The starting design was an antibody Fv modelled against ribosome-binding factor A from Prochlorococcus marinus, sitting across a short loop and its neighbouring helices. All structures and binding effects described here were computed, not measured.

Target sequence: MPNNFRLAKVSSLLKKEITLILQNDLENDLIRDYFVNISKIDLSGDLQHCKIYITSTAKETVRKEIVANLNTAKSFIRNNLGKRIEMRRVPEIIFKEDIVLDKGLSVLKLLDELKNKHQDKNYEDKDANS

Starting design: VH: QVQLQESGPGLVKPSETLSLTCTVSGFSVSNHYYHWVRQAPGKGLEWLGVITPSLTPNYNTPFTSRLTISVDTSKNQFSLKLSSVTAADTAVYYCARGESPNSTHWGQGTLVTVSS VL: EIVLTQSPDFQSVTPKEKVTITCRASQSVTLNLHWYQQKPDQSPKLLIKHASALLSGIPSRFSGSGSGTDFTLTINSLEAEDAATYYCQQNLLNQRTFGQGTKLEIK

Computed backbone of the complex, before any changes:
């Protein structure tokens, strides 16, 4: 699939260059103190929209503030990205929590709660809250 | 042990360039955040700029046309140059280091007076 | 530019009393608000980062709270050595500003 190979190549480049911007160019204590990393990139097929998923050592409330801070800085990051890569249009970016870990923890908590209380109803819809 | 020491002339004439050096001891000057902050007599703190681990300077906006911050890795120093000074630039100048963008290690400060 | 406005500018305080200093940002700084202490003739000292995270070696009588635009530094039982000028500072977008400062004196 030619478009899938192009998409994968551009996504890998974006992840690399955005990682470098976060490490070297953005002066933000939350990023440094909580060891923020990019876990994955979700780039749209038209290459115009990029979702950037992050992980950190922070607890949930601080993680949300880290994401808010990164999204406040997205114009700065996008401008620096444009200086680093040769693309016709630099994609619009948005930062999000990598909820896979949070979802896994929520499932474990739900299973623990259901063992204690409402075990007979715990299989109605696992994906709604997982 | 990390120590920072400011050095440079204590008196600078108007319209000239204020030049200060911060000598870092106890580790390499590379890979840390280094700040210049000043404080006019009886006034509050004013951040001037930072040089990042990538050796990229970032200046407080009003100073972008007059301020240069640089690093000399061979001398383990970083420096400040402020051009076209006036009496308003009279202040105690501090250099500072942070493990992150915040400053946790500070020099003692050096008074620079701008006077004819 | 993000402006930080502290209140009060000056406060004379009796030892062992609770002191509250506020800092208001002209726009949201999320948790990127930090508190410094500066004693007379000394370099500034970082007390609290990220609004509420107390640095190692800072007495537990100091605390910070807030997020977004409104922040508070609290000293629960003032000691004589706490007489100093206190500054809030933000570093949201590679620009740093300090509040104008709050000077605390002992009565």
């Amino acid at each position: 699939m030619p478009n899938n190979f192009r998409l994968a190549k551009v996504s890998s480049l974006l992840k690399k260059e955005i990682t470098l911007i976060l490490q070297n160019d953005l002066e933000n204590d939350l990023i440094r103190d909580y060891f923020v990393n990019i876990s994955k990139i979700d780039l749209s097929g038209d290459l115009q929209h990029c979702k950037i998923y992050i992980t950190s050592t922070a607890k949930e409330t601080v993680r949300k503030e880290i994401v808010a801070n990164l999204n406040t800085a997205k114009s700065f990051i996008r401008n620096n990205l444009g200086k680093r890569i040769e693309m016709r249009r630099v994609p619009e970016i948005i930062f999000k929590e990598d909820i896979v870990l949070d979802k896994g923890l929520s499932v474990l908590k739900l299973l623990d709660e259901l063992k204690n209380k409402h075990q007979d109803k715990n299989y109605e819809d696992k994906d709604a809250n997982s | 042990q990390v120590q920072l020491q400011e050095s440079g002339p204590g008196l600078v004439k108007p319209s000239e360039t204020l030049s200060l050096t911060c000598t870092v001891s106890g580790f390499s000057v590379s890979n840390h955040y280094y700040h210049w902050v000043r404080q006019a007599p009886g006034k509050g703190l004013e951040w001037l700029g930072v040089i990042t681990p990538s050796l990229t300077p970032n200046y407080n906006t009003p100073f972008t046309s007059r301020l240069t911050i640089s690093v000399d890795t061979s001398k383990n120093q970083f420096s400040l140059k402020l051009s076209s000074v006036t009496a308003a630039d009279t202040a105690v100048y501090y250099c500072a280091r942070g493990e992150s963008p915040n400053s946790t290690h500070w020099g003692q400060g050096t008074l620079v007076t701008v006077s004819s | 530019e993000i402006v930080l406005t502290q209140s009060p500018d000056f406060q004379s305080v009796t030892p062992k009393e609770k002191v509250t200093i506020t800092c208001r940002a002209s726009q949201s700084v999320t948790l990127n608000l930090h508190w410094y202490q500066q004693k007379p003739d000394q370099s500034p000292k970082l007390l609290i980062k990220h609004a509420s995270a107390l640095l190692s070696g800072i007495p537990s009588r100091f605390s910070g709270s807030g997020s977004g635009t409104d922040f508070t530094l609290t000293i629960n039982s003032l000691e004589a050595e706490d007489a100093a000028t206190y500054y809030c500072q933000q570093n949201l977008l590679n620009q740093r500003t300090f509040g104008q400062g709050t000077k605390l004196e002992i009565k």

Residues are numbered sequentially along each chain, not by an antibody scheme. The site centred on an acidic stretch of the target, from N24 to Y34. Heavy-chain Y33 rested against target E27, which formed a salt bridge with light-chain R96, while heavy-chain CDR3 covered target D29 and R32. Light-chain K49 and H50 engaged target D33, and light-chain CDR1 lay along the target helix bearing E65 and N69. Each round was made from, and compared with, the current lead, meaning the best design so far.

In round 1, heavy-chain P101G scored about level with the starting design, which remained the current lead. The proline had lain against target E27, N28, D29 and R32, whereas glycine made a backbone hydrogen bond to D29. Heavy-chain Y33 also gained a hydrogen bond to target R32, so new polar contacts may have offset the lost packing.

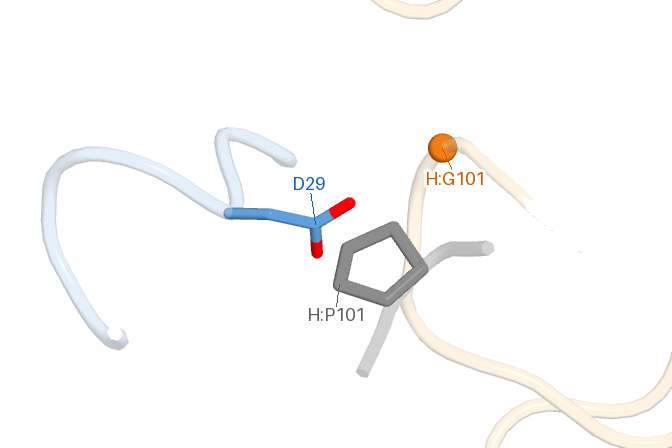
Heavy-chain P101G is shown with target D29, with the old side chain in gray, the new in orange and the target in blue. In every panel, a dashed line is a polar contact in that particular model; the text follows the consensus of the predictions, so the two can differ.

Round 2, heavy-chain E99D + light-chain T30S, scored far above the starting design. Light-chain T30 had rested against target A68 and N69, and the serine instead hydrogen-bonded to E65 and N69, suggesting that a small hydroxyl suited this polar helix face. The shorter heavy-chain D99 gave up a backbone hydrogen bond to target R32, while heavy-chain Y33 gained bonds to the backbone of target Q23 and D25. Neither change could be credited alone, and both were carried forward.

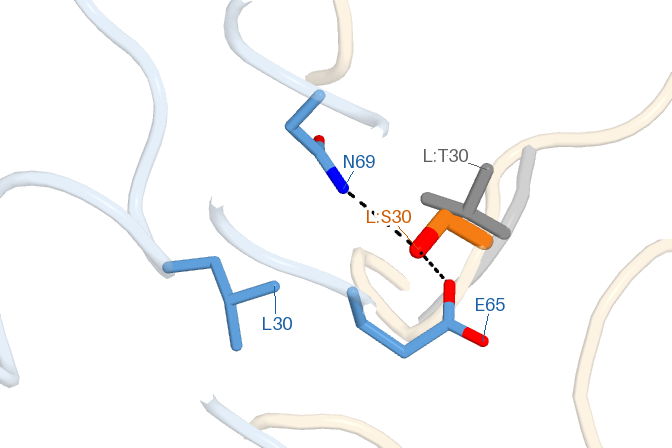
Light-chain T30S is shown with target L30, E65 and N69.

Round 3 combined heavy-chain Y33G + light-chain H50M + light-chain R96Y and was far inferior to the current lead by the score. No reliable pose was obtained, so only the old contacts could be examined. Heavy-chain Y33 had hydrogen-bonded to the backbone of target Q23, D25 and L26, light-chain H50 had hydrogen-bonded to target D33, and light-chain R96 had paired with target D29. Removing these polar groups together probably undermined the centre of the interface.

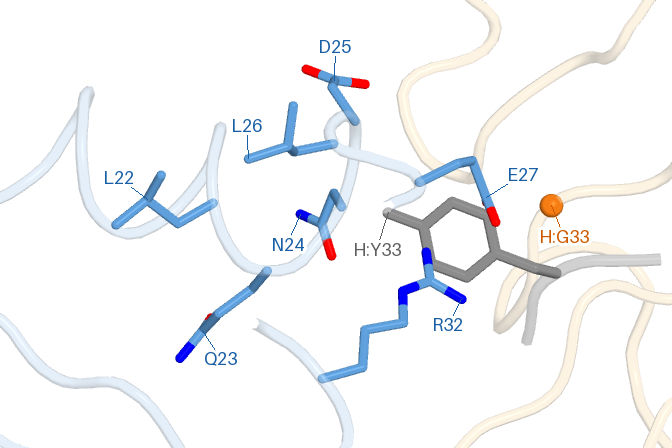
Heavy-chain Y33G is shown with target L22 through E27 and R32.

With light-chain K49H + L92H, round 4 scored below the current lead. The salt bridge from light-chain K49 to target D33 became a hydrogen bond, and light-chain position 92 exchanged a backbone bond to target N28 for a bond to N69. Histidine is mostly uncharged at neutral pH, so poorer charge pairing was a plausible cause, although the two changes were not separated.

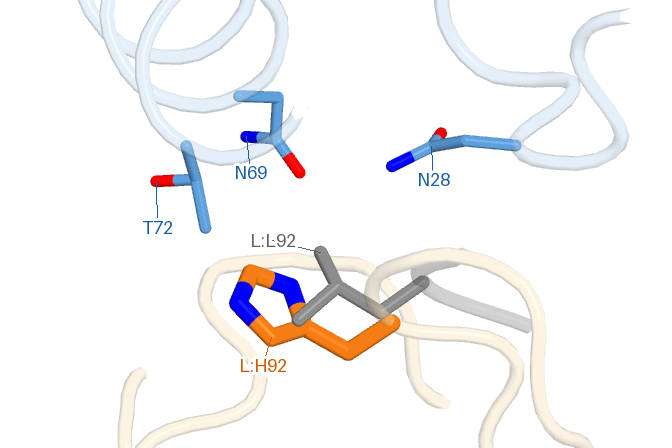
Light-chain L92H is shown with target N28, N69 and T72.

Heavy-chain V50H + heavy-chain T52Q + light-chain L92Q, in round 5, scored far below the current lead. Heavy-chain V50 had only grazed target E27, heavy-chain T52 had hydrogen-bonded to the backbone of target N24, and light-chain L92 had bonded through its own backbone to target N28. The variant could not be placed with confidence. Larger side chains at the two heavy-chain positions may have crowded the target loop.

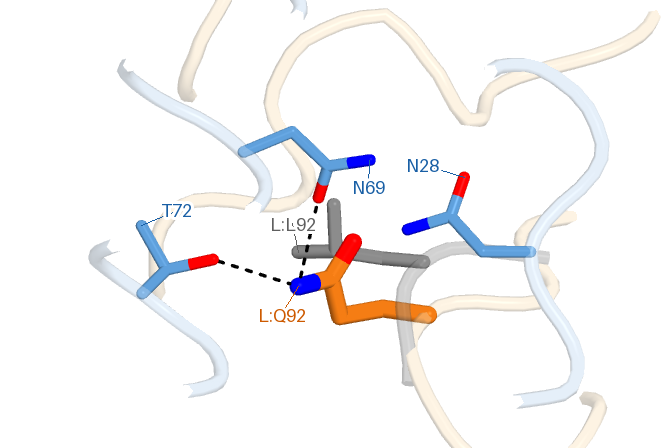
Light-chain L92Q is shown with target N28, N69 and T72.

Round 6 introduced light-chain S30K + N91R and roughly tied with the current lead, which was kept. The arginine formed a salt bridge with target D29, where asparagine had made little contact. The lysine, however, lay against target A68 without the serine's hydrogen bonds, and light-chain H34 lost its hold on target D29. Gains and losses appeared to cancel.

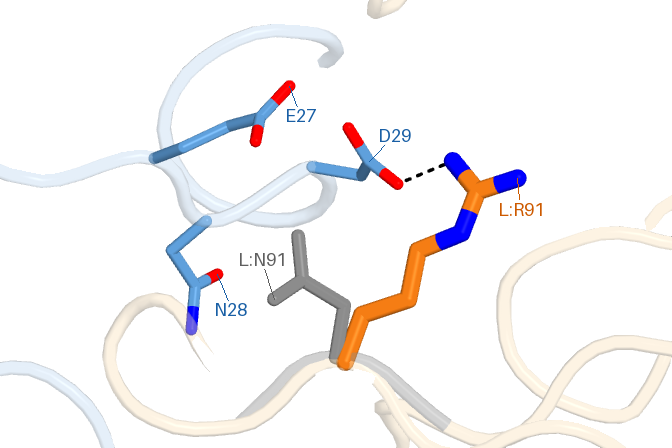
Light-chain N91R is shown with target E27, N28 and D29.

In round 7, heavy-chain Y33F + P101G was inferior to the current lead by the score. Phenylalanine kept ring contacts with target E27 and R32 but, lacking a hydroxyl, made none of the tyrosine's bonds to the target backbone. Glycine replaced the proline's packing against target D33 with a backbone hydrogen bond. Because the glycine had been neutral in round 1, the missing hydroxyl was the likelier cause, though that earlier test used a different background.

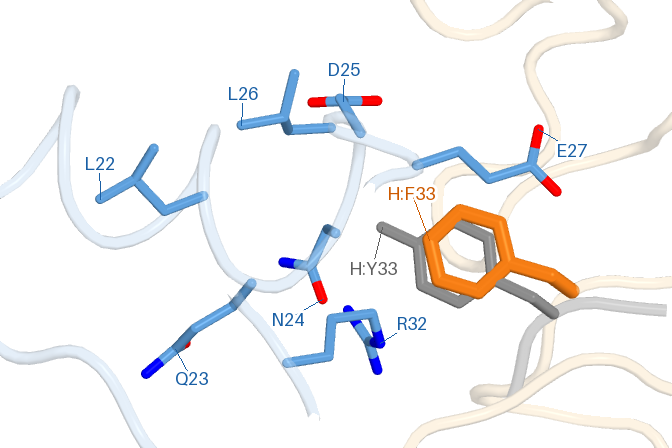
Heavy-chain Y33F is shown with target L22 through E27 and R32.

Round 8 paired heavy-chain P101G + light-chain L93N and scored far below the current lead. The glycine again bonded through its backbone to target D33, and the asparagine only brushed target T72 and A73, whereas leucine had packed against A73. Elsewhere, heavy-chain Y33 lost its packing against target R32, and light-chain H34 lost its hydrogen bond to target D29. These modest shifts did not clearly explain so large a drop.

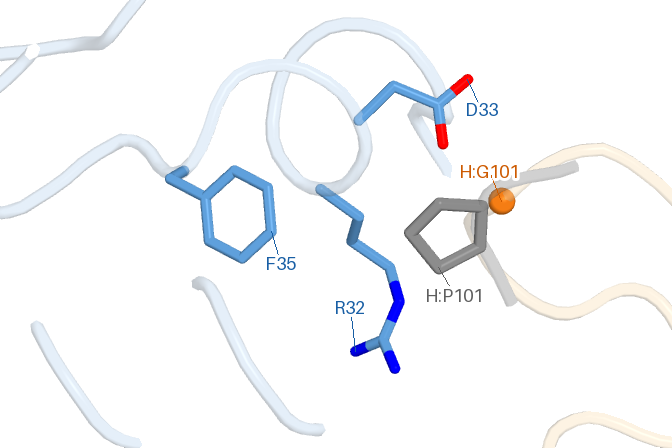
Heavy-chain P101G is shown with target R32, D33 and F35.

Light-chain S30Q, the single change of round 9, scored on a par with the current lead and was not adopted. Glutamine gave up the bond to target E65 but reached along the helix to hydrogen-bond with N69, T72 and the backbone of A68 and N69. The position evidently tolerated a longer neutral polar side chain, but the added contacts brought no net benefit.

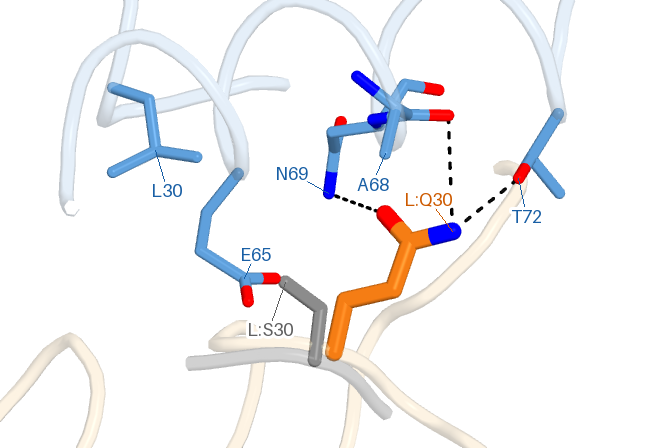
Light-chain S30Q is shown with target L30, E65, A68, N69 and T72.

In round 10, light-chain N32K + N94M left the score essentially unchanged, and the current lead stayed. The lysine traded hydrogen bonds to target N69 and the L30 backbone for a bond to N28 and a salt bridge with D29. The methionine lay against target F76 but lost the asparagine's bonds to the E27 backbone. New charge pairing and nonpolar contact may have only repaid the lost hydrogen bonds.

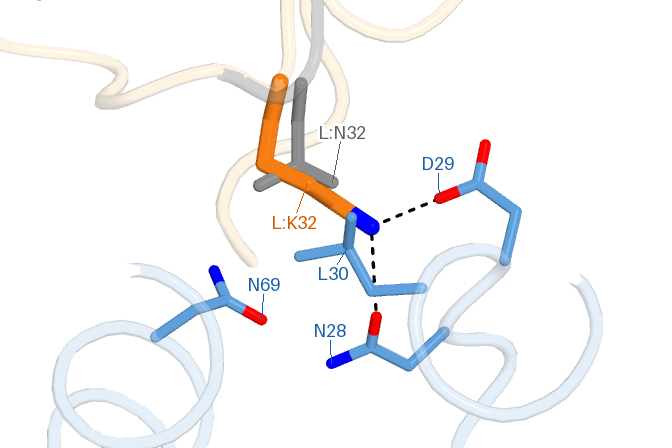
Light-chain N32K is shown with target N28, D29, L30 and N69.

Round 11, heavy-chain Y33N + N102M, proved far inferior to the current lead by the score. The asparagine hydrogen-bonded to target E27 but reproduced neither the tyrosine's packing nor its bonds to the target backbone. The methionine added contact with target D29, a poor partner for a nonpolar side chain, and light-chain K49 lost its salt bridge to target D33. The result fitted the pattern of rounds 3 and 7, again without isolating the tyrosine.

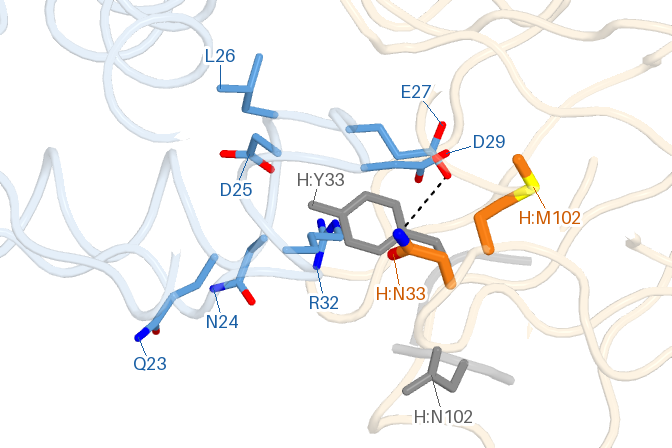
Heavy-chain Y33N + N102M is shown with target Q23 through E27, D29 and R32.

Round 12 combined heavy-chain N58Y + heavy-chain S100T + light-chain L93N and scored above the current lead. Heavy-chain N58 had lacked a stable contact, whereas the tyrosine settled against target F76. The threonine, like the serine before it, hardly reached target D33, and light-chain N93 preserved the leucine's contact with target A73. The pairing of aromatic rings was the most plausible source of the gain, although heavy-chain H35 also gained contact with target E27 and no change was tested alone. All three were carried forward.

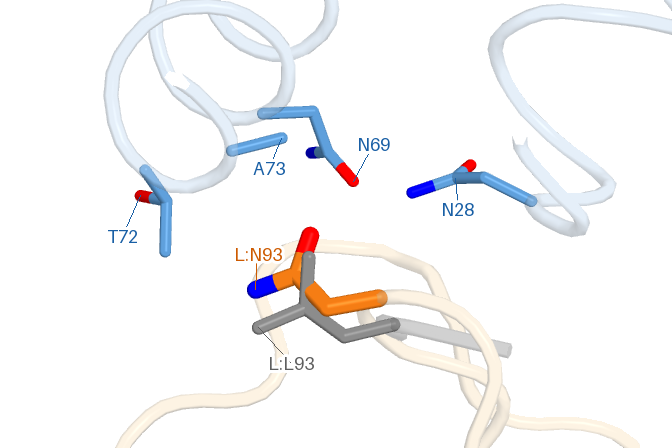
Light-chain L93N is shown with target N28, N69, T72 and A73.

In round 13, light-chain A53E was slightly superior by the score and became part of the current lead. Alanine had made no consistent contact, while the longer glutamate hydrogen-bonded to target Y34. A carboxylate is a good acceptor for a tyrosine hydroxyl, which may explain why an acid was useful at the edge of this otherwise acidic site.

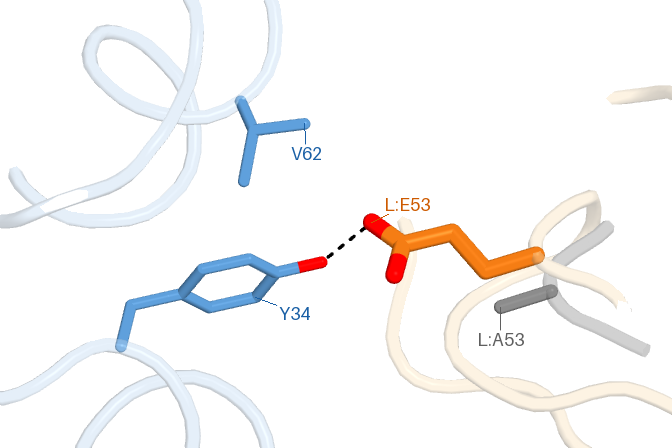
Light-chain A53E is shown with target Y34 and V62.

Light-chain K49Y + R96H, in round 14, scored below the current lead and was set aside. The tyrosine scarcely reached target D33, with which the lysine had formed a salt bridge. The histidine hydrogen-bonded to target E27 but lacked the arginine's salt bridges to E27 and D29. Losing these charge pairs probably outweighed any relief from the arginine's closeness to target R32.

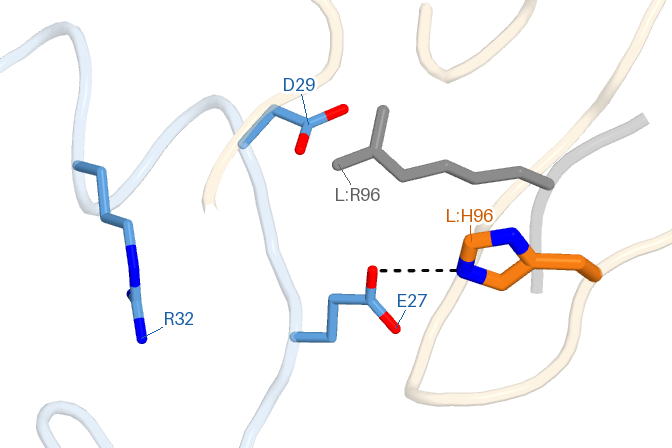
Light-chain R96H is shown with target E27, D29 and R32.

The best design overall was that of round 13, carrying heavy-chain N58Y + E99D + S100T and light-chain T30S + A53E + L93N. It scored far above the starting design, and its interface was predicted with confidence.

Final design: VH: QVQLQESGPGLVKPSETLSLTCTVSGFSVSNHYYHWVRQAPGKGLEWLGVITPSLTPYYNTPFTSRLTISVDTSKNQFSLKLSSVTAADTAVYYCARGDTPNSTHWGQGTLVTVSS VL: EIVLTQSPDFQSVTPKEKVTITCRASQSVSLNLHWYQQKPDQSPKLLIKHASELLSGIPSRFSGSGSGTDFTLTINSLEAEDAATYYCQQNLNNQRTFGQGTKLEIK

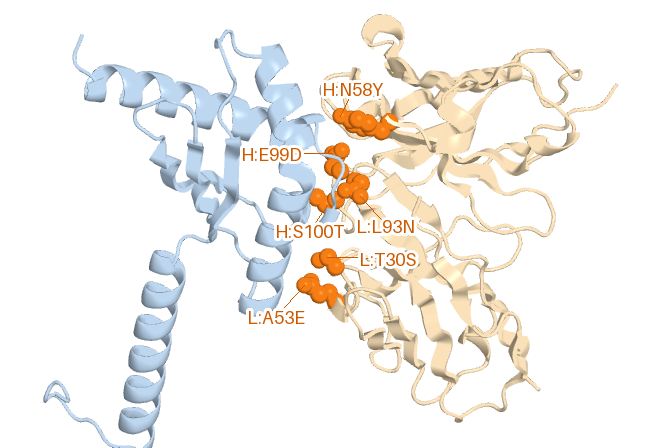
The whole final complex is shown with the target in pale blue, the binder in pale orange and the side chains that differ from the start as orange spheres.

Overall, the predictions favored a binder that gripped the target backbone around Q23 to E27 and met the nearby acids with positive charge. Heavy-chain position 33 was best served by tyrosine, offering both a ring and a hydroxyl, with compact residues retained at heavy-chain 50 and 52. Light-chain K49 and R96 paired with target D33, E27 and D29, supported by light-chain H34 and H50. Around this core, the favored designs had a neutral hydrogen-bonding residue at light-chain 30, aspartate at heavy-chain 99, an aromatic ring at heavy-chain 58 facing target F76 and, for a slight gain, glutamate at light-chain 53.

The predictions disfavored variants that replaced heavy-chain Y33, removed the charge of light-chain K49 or R96, or enlarged heavy-chain 50 and 52, although all of that evidence came from combined changes. Glycine at heavy-chain 101 never appeared in an improved design, and variants that added basic residues near target D29 while giving up existing hydrogen bonds brought no predicted gain in binding.